# Designing an antibody Fv against AF_2093

The target was the uncharacterized protein AF_2093 from Archaeoglobus fulgidus.

Target sequence (residues cited without a prefix): MDVEIVEELSKMLAGRKAVTEEEIRRKAIRCALKIMGARLVGIDAELIEDVTCSLIDCPITLKSLHFSEKVKIGDVLFYHPHVIKPEKEDFEQAYFEYKQSKKFLDAFDIMREVTDRFFEGYEAEGRYMRKYTKDGRNYYAFFSTIDDTFEDVDIHLRMVDEVDGDYVVIVPTENELNPFLKFFKQYSEDAKRAGLKIWVVNPDEKTIDPFIGYPKDFRLLKGFKN

Starting Fv (heavy chain H: and light chain L:, each numbered sequentially): VH: EVQLVESGGGLVKPGGSLRLSCAASGFTFSFYWMSWVRQAPGKGLEWVGRIKSKEDGGTTDYAAPVKGRFTISRDDSKNTLYLQMNSLKTEDTAVYYCTTGYDYLRGWPLDYWGQGTLVTVSS VL: DIVMTQSPDSLAVSLGERATINCKSSQSVLYSSDNKNYLAWYQQKPGQPPKLLMYWASTLESGVPDRFSGSGSGAEFTLTISSLQAEDVAIYYCQQYYSTYTFGGGTKVEIK

The predicted pose of the binder on its target:
């Protein structure tokens, strides 16, 4: 399980000469979804921590990337492979990914809080994919960003059919609308046809709104009034 | 290709002022801390000062001989580093180099250097 | 400030022979948290800006010939050119980057 996720994460990061722990953690969660699907509900924070550490400190497979060297530039700690000196472009790419990753990780607990409130009265289980159950009805919420959801759309489309219940991707607001418009233009019809739901949390206002798709249970529609 | 091109050097009288510029290209200027290093004719290298990136607070540090007289600034929109030199002395006569530098735990070596610009302080 | 002292001030070496340059810092530049020596070597040819040769005391910068090597730890360091070539005639500077920057006085290397 850990080995498969570490190897998939290493493929995702192939060719990178500089990364941050935040990027590794964000992408580890995405790889865990790809490998485990709905079983991700049963995974605690220590698995993602262990996967992250295996790329930085203690490789658990020969196919793993190993970012053993540290570079602090400003307040950001970068990691790079031994004996490789990253170039400025490598740090620029890593910094771009860091900003996305930090925004997601900082918003994660708020997104979970807002989603728990939306599903008030449901039993909740899981961290990175959160299962909400009431009266035999299940909703599976996966926390991501709209840009990552764009890249992973085929995985999310499969998840709609694979979970026992409804599948929804929860994403935070962005500073600009362009990522949402890009997703809408390219994938909105496919997502609607497949039943993929994408809901947007504003972490500052603590609101949740549908971007794609509504819950089947019309009683939940009241939760979008904020 | 990384390029650092200094300009603004010349002859100035003691007590005078001069402003040096360094045009940067081939890398993301706003990401890096920048330094000035000088070399008097026939002498060794001397670090003058540094400015941090805006994200790291944009603060400056100076070597003791120039503190209070020199001011480093940057304009990230123009990819340009500046050195304002006031109250110039004859011992400030040197070739001034623009260099890249940033913090890796304790520091990082000066990777890239411009060709330098000559400042001559003479009566 | 960390004072860097180089020796000798100048060195004449026959083509193909070994050149050795010493550098001493007034305090250790080994950082215990990462076990790295924050020491660099630069080469400066006449009329040119300095060029970074190596960092972390012994790590060669990209494109630097393997006849250049660095050794030492803590406060004492050595730059070695195993077989001097004509293009190696230059002034060599050591530099600490443990706390701001301080350069050694330089060592001029010439062909004997």
């Amino acid at each position: 399980m850990d080995v498969e996720i570490v190897e998939e994460l290493s493929k995702m990061l192939a060719g990178r000469k500089a990364v941050t722990e935040e990027e590794i953690r964000r992408k580890a969660i995405r790889c865990a979804l790809k490998i485990m699907g709905a079983r991700l509900v049963g995974i605690d924070a220590e698995l993602i921590e262990d996967v992250t550490c295996s790329l930085i400190d203690c490789p658990i497979t020969l196919k793993s990337l190993h970012f053993s060297e540290k570079v602090k530039i400003g307040d950001v700690l970068f990691y790079h492979p031994h004996v490789i000196k990253p170039e400025k472009e490598d740090f620029e790419q890593a910094y771009f990914e860091y900003k996305q990753s930090k925004k997601f990780l900082d918003a994660f607990d708020i997104m979970r809080e807002v989603t728990d409130r939306f599903f008030e009265g449901y039993e909740a289980e899981g961290r990175y994919m959160r299962k909400y159950t009431k009266d035999g009805r299940n909703y599976y919420a996966f926390f991501s960003t709209i840009d990552d959801t764009f890249e992973d759309v085929d995985i999310h489309l499969r998840m709609v059919d694979e979970v026992d219940g409804d599948y929804v991707v929860i994403v935070p607001t962005e500073n600009e609308l362009n990522p949402f418009l890009k997703f809408f233009k390219q994938y909105s019809e496919d997502a609607k046809r497949a039943g993929l739901k994408i809901w947007v949390v504003n972490p500052d206002e603590k609101t949740i709104d549908p971007f794609i798709g509504y819950p089947k249970d019309f009683r939940l529609l009241k939760g979008f009034k904020n | 290709e990384v390029q650092l091109v200094e300009s603004g050097g010349g002859l100035v009288k003691p007590g005078g002022s001069l402003r040096l510029s360094c045009a940067a290209s081939g890398f993301t200027f706003s990401f890096y801390w920048m330094s000035w290093v000088r070399q008097a004719p026939g002498k060794g290298l001397e670090w003058v000062g540094r400015i941090k990136s805006k994200e790291d607070g944009g603060t400056t540090d100076y070597a003791a001989p120039v503190k209070g007289r020199f001011t480093i600034s940057r304009d990230d929109s123009k990819n340009t580093l500046y050195l304002q030199m006031n109250s110039l002395k004859t011992e400030d006569t040197a070739v001034y180099y623009c260099t890249t530098g940033y913090d890796y735990l304790r520091g990082w070596p000066l990777d890239y250097w411009g060709q330098g610009t000559l400042v001559t302080v003479s009566s | 400030d960390i004072v860097m002292t180089q020796s000798p001030d100048s060195l004449a070496v026959s083509l193909g022979e070994r050149a050795t340059i010493n550098c001493k810092s007034s305090q250790s530049v080994l950082y215990s948290s990462d076990n790295k020596n924050y020491l660099a070597w630069y080469q400066q040819k006449p009329g040119q800006p300095p060029k970074l040769l190596m960092y972390w005391a012994s790590t060669l910068e990209s494109g630097v010939p393997d006849r250049f090597s660095g050794s030492g730890s803590g406060a004492e360091f050595t730059l070695t050119i195993s077989s001097l070539q004509a293009e190696d005639v230059a002034i060599y500077y050591c530099q600490q980057y443990y706390s701001t920057y301080t350069f050694g006085g330089g060592t001029k290397v010439e062909i004997k």

All structures and binding outcomes were computational predictions, untested by experiment.

## Mutant 1

The starting Fv had no reliable docking position, so no contacts could be assigned to the residues replaced by H:F31T (CDR-H1), H:W108D and H:Y112D (CDR-H3), and L:E61Y (CDR-L2). Predicted binding was unchanged and remained poor. The mutant also failed to dock convincingly, leaving the starting Fv as the baseline.

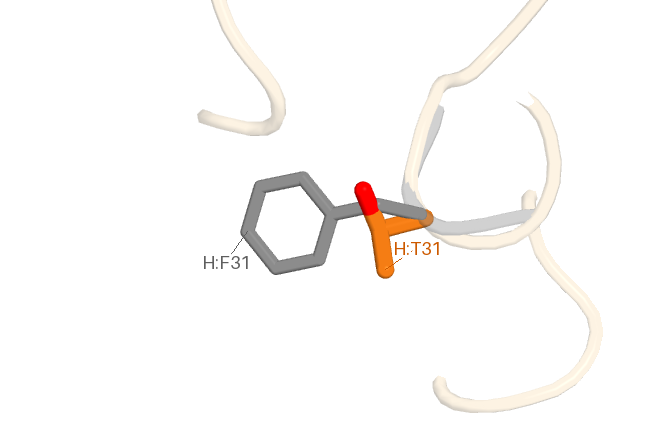
H:F31T is shown with the old binder overlaid on the new pose, the old side chain gray and the new orange, while target residues, elsewhere blue, are too distant to appear. These views use one predicted model apiece and draw its polar contacts as dashes; some don't hold up in repeat predictions, and the text doesn't count them.

## Mutant 2

H:F27Q and H:Y32K (CDR-H1) were combined with H:T100E (CDR-H3) and L:E61W (CDR-L2), again at positions without assignable contacts. The mutant came out neither ahead nor behind in the prediction. Its placement was still uncertain, and the mutations were dropped.

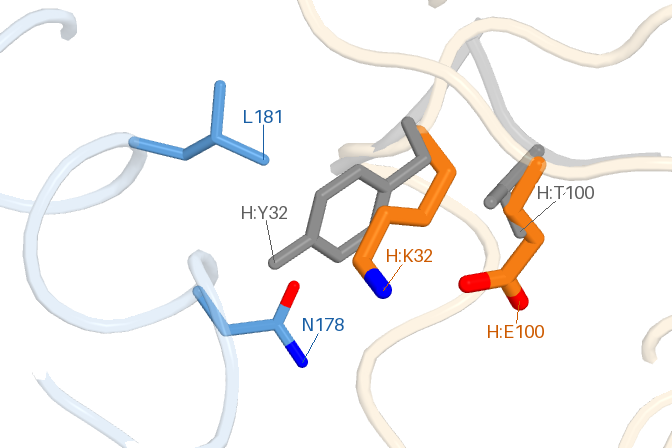
H:Y32K and H:T100E are shown with target N178 and L181, the old binder overlaid on the new pose.

## Mutant 3

H:Y104F and H:L105S altered CDR-H3 of the still unplaced baseline, while L:T59Y and L:L60R altered CDR-L2. Predicted binding was greatly improved, and this mutant became the baseline.

In the defined complex that emerged, H:F104 lay against target I73, F78, F91, E92 and Y95. H:S105 hydrogen-bonded to the backbone of D75 and, through its own backbone, to Y95. Neither new light-chain residue made lasting contact. Losing the tyrosine hydroxyl may have suited this largely hydrophobic patch, with the small serine fitting its polar edge, although no mutation was tested alone.

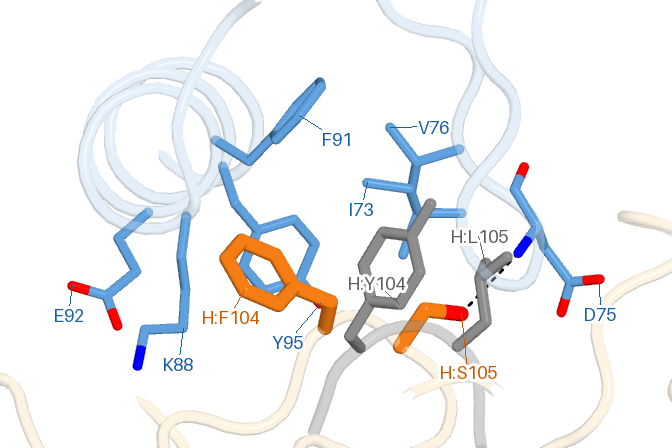
H:Y104F and H:L105S are shown among target I73, D75, F91, E92 and Y95, the old binder overlaid on the new pose.

## Mutant 4

This mutant carried H:F31Y, H:K54Y (CDR-H2), L:K36Q (CDR-L1) and L:W56V (CDR-L2). In the baseline, H:F31 rested on target F96 and L:W56 on I73, while H:K54 grazed N175 and E176, and L:K36 grazed V71, K72 and I73.

The combination was predicted to be severely damaging and was discarded. Reliable docking was lost, possibly because valine was too small to cover I73 as tryptophan had, though the other mutations may have contributed.

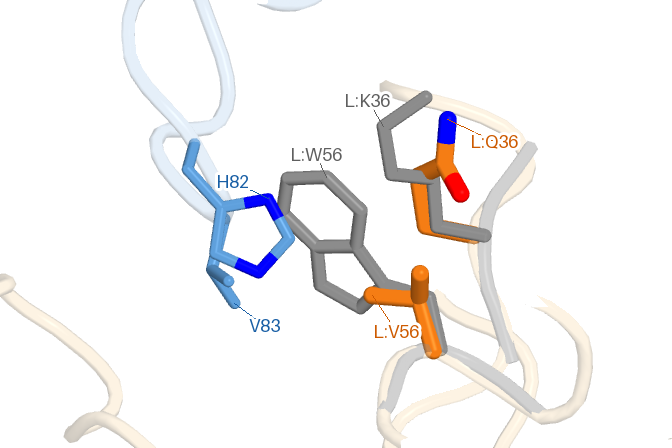
L:W56V and L:K36Q are shown with target H82 and V83, the old binder overlaid on the new pose.

## Mutant 5

H:F31I accompanied H:Y102I and H:F104H (CDR-H3) and L:S33E (CDR-L1). H:F31 had contacted target F96, H:Y102 had lain against E92 and Y95, and H:F104 had occupied the hydrophobic patch. L:S33 had hydrogen-bonded to K72 and D75.

The mutant was predicted to bind far more weakly, and the baseline stood. No dependable complex formed. Plausible causes included lost aromatic packing, a polar histidine in the hydrophobic patch, and repulsion between the new glutamate and D75.

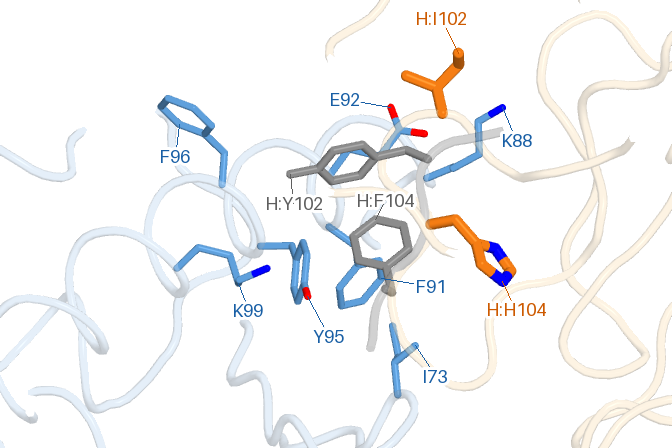
H:F104H and H:Y102I are shown with target I73, F91, E92, Y95 and F96.

## Mutant 6

H:S30R (CDR-H1) and L:N35E (CDR-L1) were joined by L:Y59E, the reversion L:R60L and L:S62K (CDR-L2). None of the outgoing residues had touched the target consistently. Together the mutations were expected to enhance affinity, and all were carried forward.

L:E59 formed a salt bridge with target K85, as did L:K62 with E87, and the unchanged L:K36 settled against I73. The other new residues made no stable contact. Charge complementarity along CDR-L2 was a likely explanation, but individual contributions were unresolved.

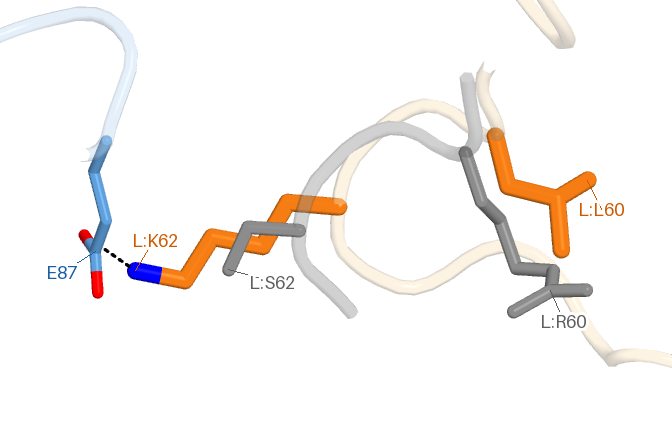
L:S62K and L:R60L are shown with target E87.

## Mutant 7

L:S33Y replaced the CDR-L1 serine that hydrogen-bonded to target K72 and D75. It was predicted to be tolerated, with no real gain, and was not kept.

The tyrosine packed against the same residues instead. Elsewhere, H:E55 gained a hydrogen bond to Q100, H:D103 a salt bridge to K99 and H:R106 packing against G74, while H:Y32 and H:F104 lost contacts with E92, and H:Y102 with Y95. These shifts apparently cancelled out.

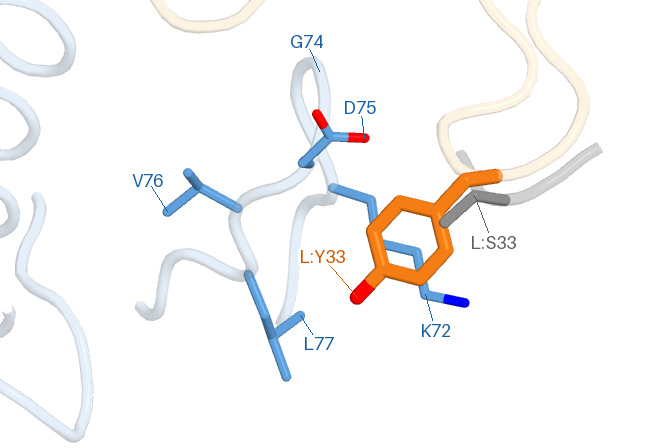
L:S33Y is shown beside target K72, G74 and D75.

## Mutant 8

H:T100R replaced a CDR-H3 threonine with no regular partner, and L:E59T removed the glutamate paired with target K85. The mutant came out ahead in the prediction and became the baseline.

H:R100 formed a salt bridge with E92, despite lying near the positive K88, and H:W108 gained packing against E92. L:T59 made no lasting contact. Closer engagement of E92 probably outweighed the lost pairing with K85.

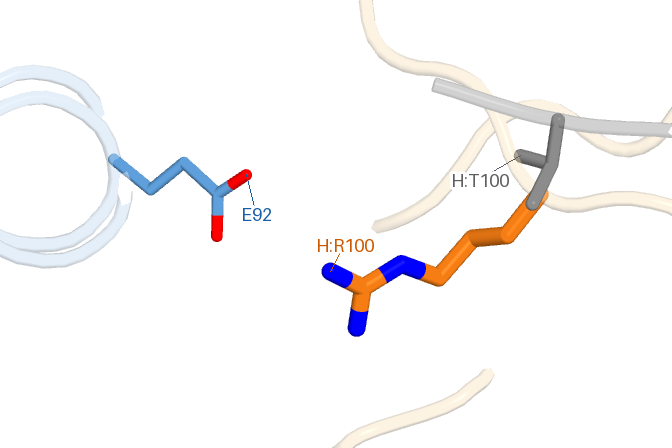
H:T100R is shown with target E92.

## Mutant 9

H:F31Y, H:G101D (CDR-H3) and L:T59E were introduced together. Of the old residues, only H:F31 had a steady partner, target F96. Predicted binding was essentially unchanged, so the baseline was retained.

H:Y31 stayed against F96, L:E59 paired again with K85, and H:D101 found no partner. H:Y102 gained a hydrogen bond to E92 but stopped packing against Y95, and H:F104 left F78. Polar gains may have been offset by poorer aromatic packing.

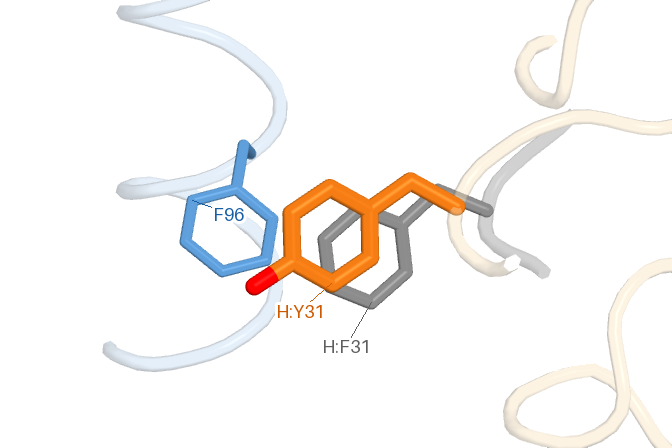
H:F31Y is shown with target F96.

## Mutant 10

H:R100T removed the arginine that paired with target E92 near K88, while L:K62R replaced the lysine that packed and paired with E87. The mutations were expected to reduce affinity and were not adopted.

L:R62 bridged to both E87 and E89, but H:T100 made no stable contact. H:W108 also lost its hydrogen bond and packing with E92, and the framework residue L:Y55 came away from K88. Read alongside mutant 8, this suggested that arginine at H:100 supported the interface around E92, although neither mutant isolated it.

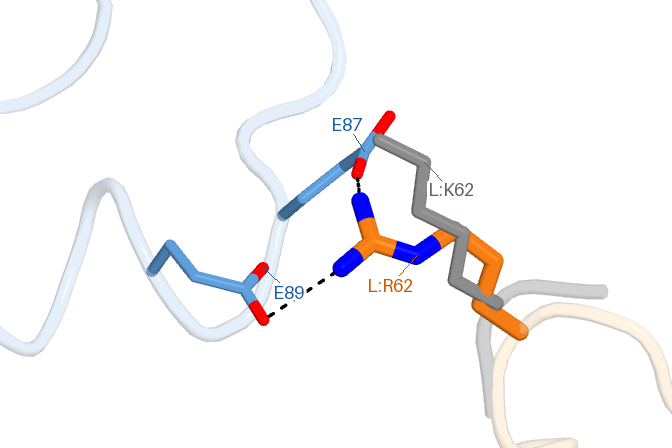
L:K62R is shown with target E87 and E89.

## Mutant 11

H:S105T added a methyl group to the CDR-H3 serine, which lay against target G74 and hydrogen-bonded with Y95 and the D75 backbone. The mutation was predicted to be tolerated without advantage, and serine remained.

Threonine bonded instead to the backbones of I73 and G74 and packed against V76 and Y95. Salt bridges also appeared from H:K54 to E176 and from H:E55 to K99. Either small hydroxyl residue seemed able to satisfy this stretch of exposed backbone.

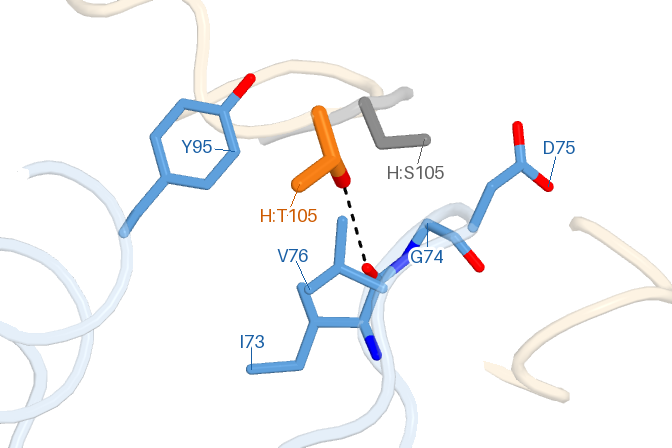
H:S105T is shown among target I73, G74, D75, V76 and Y95.

## Mutant 12

This mutant combined H:R30Y, H:F104K, H:S105N, L:D34Q (CDR-L1) and L:W56L. In the baseline, H:R30 had come to pair with target E176, H:F104 contacted I73, F78, F91 and Y95, and H:S105 engaged G74, D75 and Y95. L:D34 lay along K72 to G74, bonding to the G74 backbone, and L:W56 covered I73.

Predicted binding was sharply reduced, and the set was rejected. The Fv could no longer be placed reliably. Burying a charged lysine in the hydrophobic patch would probably have been costly, but the simultaneous changes around I73 and G74 could also have been responsible.

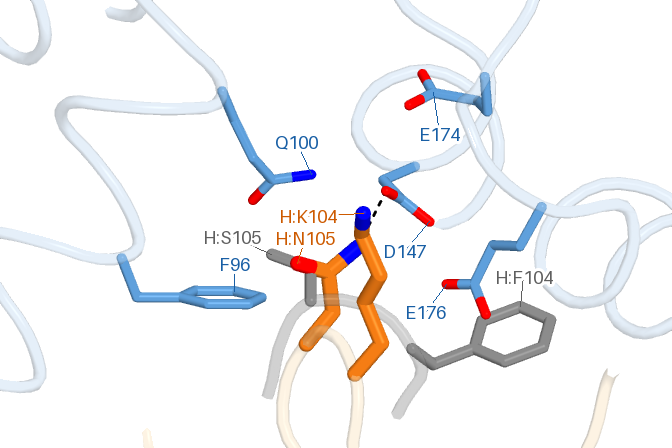
H:F104K and H:S105N are shown with target F96, Q100, D147, E174 and E176, the old binder overlaid on the new pose.

## Mutant 13

H:R106Y replaced a CDR-H3 arginine that only brushed target G74. The mutant came out level in the prediction and was not taken forward. Tyrosine touched G74 just as lightly, suggesting that this peripheral position had little preference between a charge and a ring.

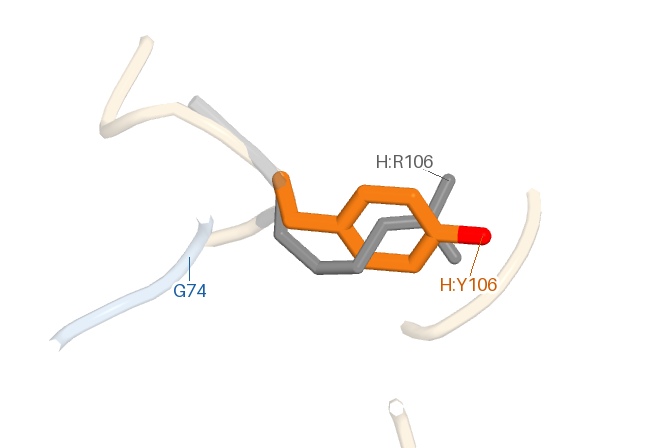
H:R106Y is shown near target G74.

## Mutant 14

H:F31Y, H:E55Y (CDR-H2), H:R106K, L:K36R and L:T59E were made together. Previously, H:F31 had rested on target F96 and L:K36 on I73. H:E55 had skimmed K99 and N175, H:R106 had brushed G74, and L:T59 had lacked a partner.

The mutant was predicted to bind slightly more tightly and became the baseline. H:Y31 and H:Y55 both packed against F96, L:R36 kept I73 while hydrogen-bonding to the K72 backbone, and L:E59 paired with K85. H:K106 remained marginal. Since H:F31Y and L:T59E had appeared in the neutral mutant 9, the added ring at F96 and the new backbone bond were plausible, unproven sources of the small gain.

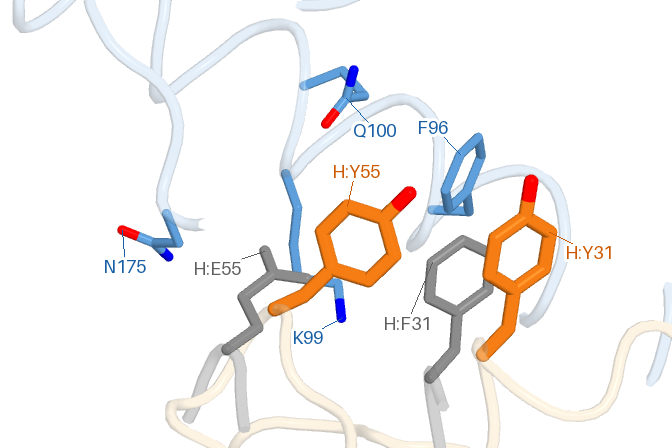
H:E55Y and H:F31Y are shown with target F96, K99, Q100 and N175.

## Mutant 15

H:G101D was combined with the reversions H:K106R and L:R36K. H:G101 had made no consistent contact, H:K106 had grazed target G74, and L:R36 had engaged I73 and the K72 backbone. This mutant came out behind in the prediction, leaving the baseline in place.

L:K36 retained I73 but lacked the hydrogen bond, and neither new heavy-chain residue held a contact. H:Y102 lost its bond to the E92 backbone and its packing against Y95, and H:S105 lost its bond to Y95. These losses may have outweighed gains elsewhere, including a salt bridge from H:R100 to E92 that the baseline lacked.

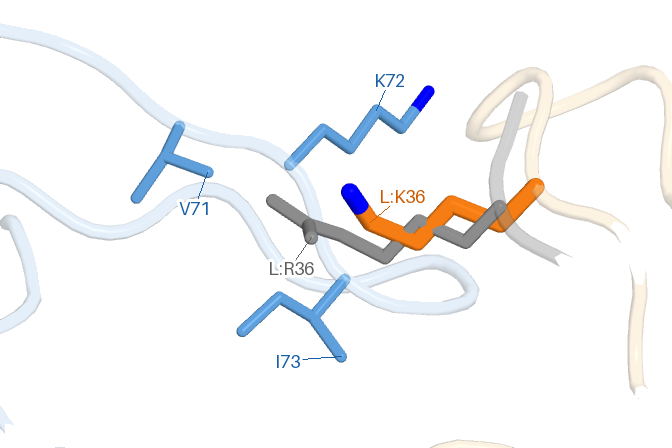
L:R36K is shown with target V71, K72 and I73.

## The final design and what the predictions favored

Mutant 14 was the best design overall. It was predicted to bind far more tightly than the starting Fv, although its interface was modelled with only moderate confidence.

Final sequence: VH: EVQLVESGGGLVKPGGSLRLSCAASGFTFRYYWMSWVRQAPGKGLEWVGRIKSKYDGGTTDYAAPVKGRFTISRDDSKNTLYLQMNSLKTEDTAVYYCTRGYDFSKGWPLDYWGQGTLVTVSS VL: DIVMTQSPDSLAVSLGERATINCKSSQSVLYSSDERNYLAWYQQKPGQPPKLLMYWASELEKGVPDRFSGSGSGAEFTLTISSLQAEDVAIYYCQQYYSTYTFGGGTKVEIK

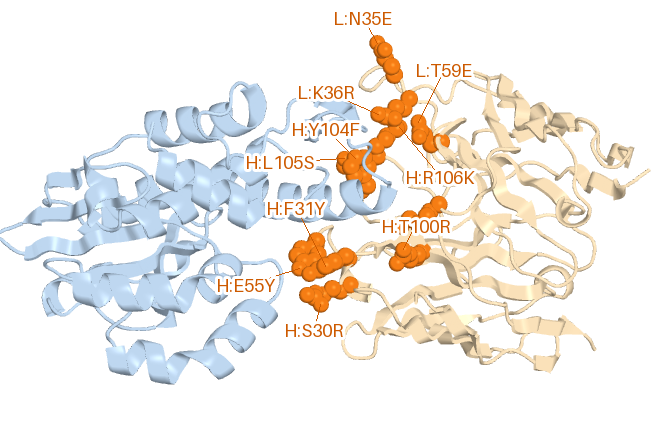
The final complex is shown with the target pale blue, the binder pale orange and side chains differing from the start as orange spheres.

The predictions favored an aromatic core in CDR-H3: phenylalanine at H:104 against target I73, F78 and Y95, with H:Y102 and H:W108 around E92 and a small hydroxyl residue at H:105. Further rings covered F96 (H:Y31 and H:Y55) and I73 (L:W56). Hydrogen-bonding side chains at L:31, L:33, L:34, L:36 and L:38 held the K72 to D75 segment, though L:33 also accepted a packing tyrosine.

Complementary charges surrounded this core, with L:K62 facing E87 and E89, H:D111 and L:E61 facing K88, and the more dispensable L:E59 facing K85. Arginine at H:100 appeared preferable to threonine, even though its salt bridge was absent from the final model.

The predictions disfavored combinations that put a polar or charged residue at H:104 or shrank L:W56, all of which abolished reliable docking. Extra salt bridges brought no predicted benefit when packing around E92 and Y95 was lost.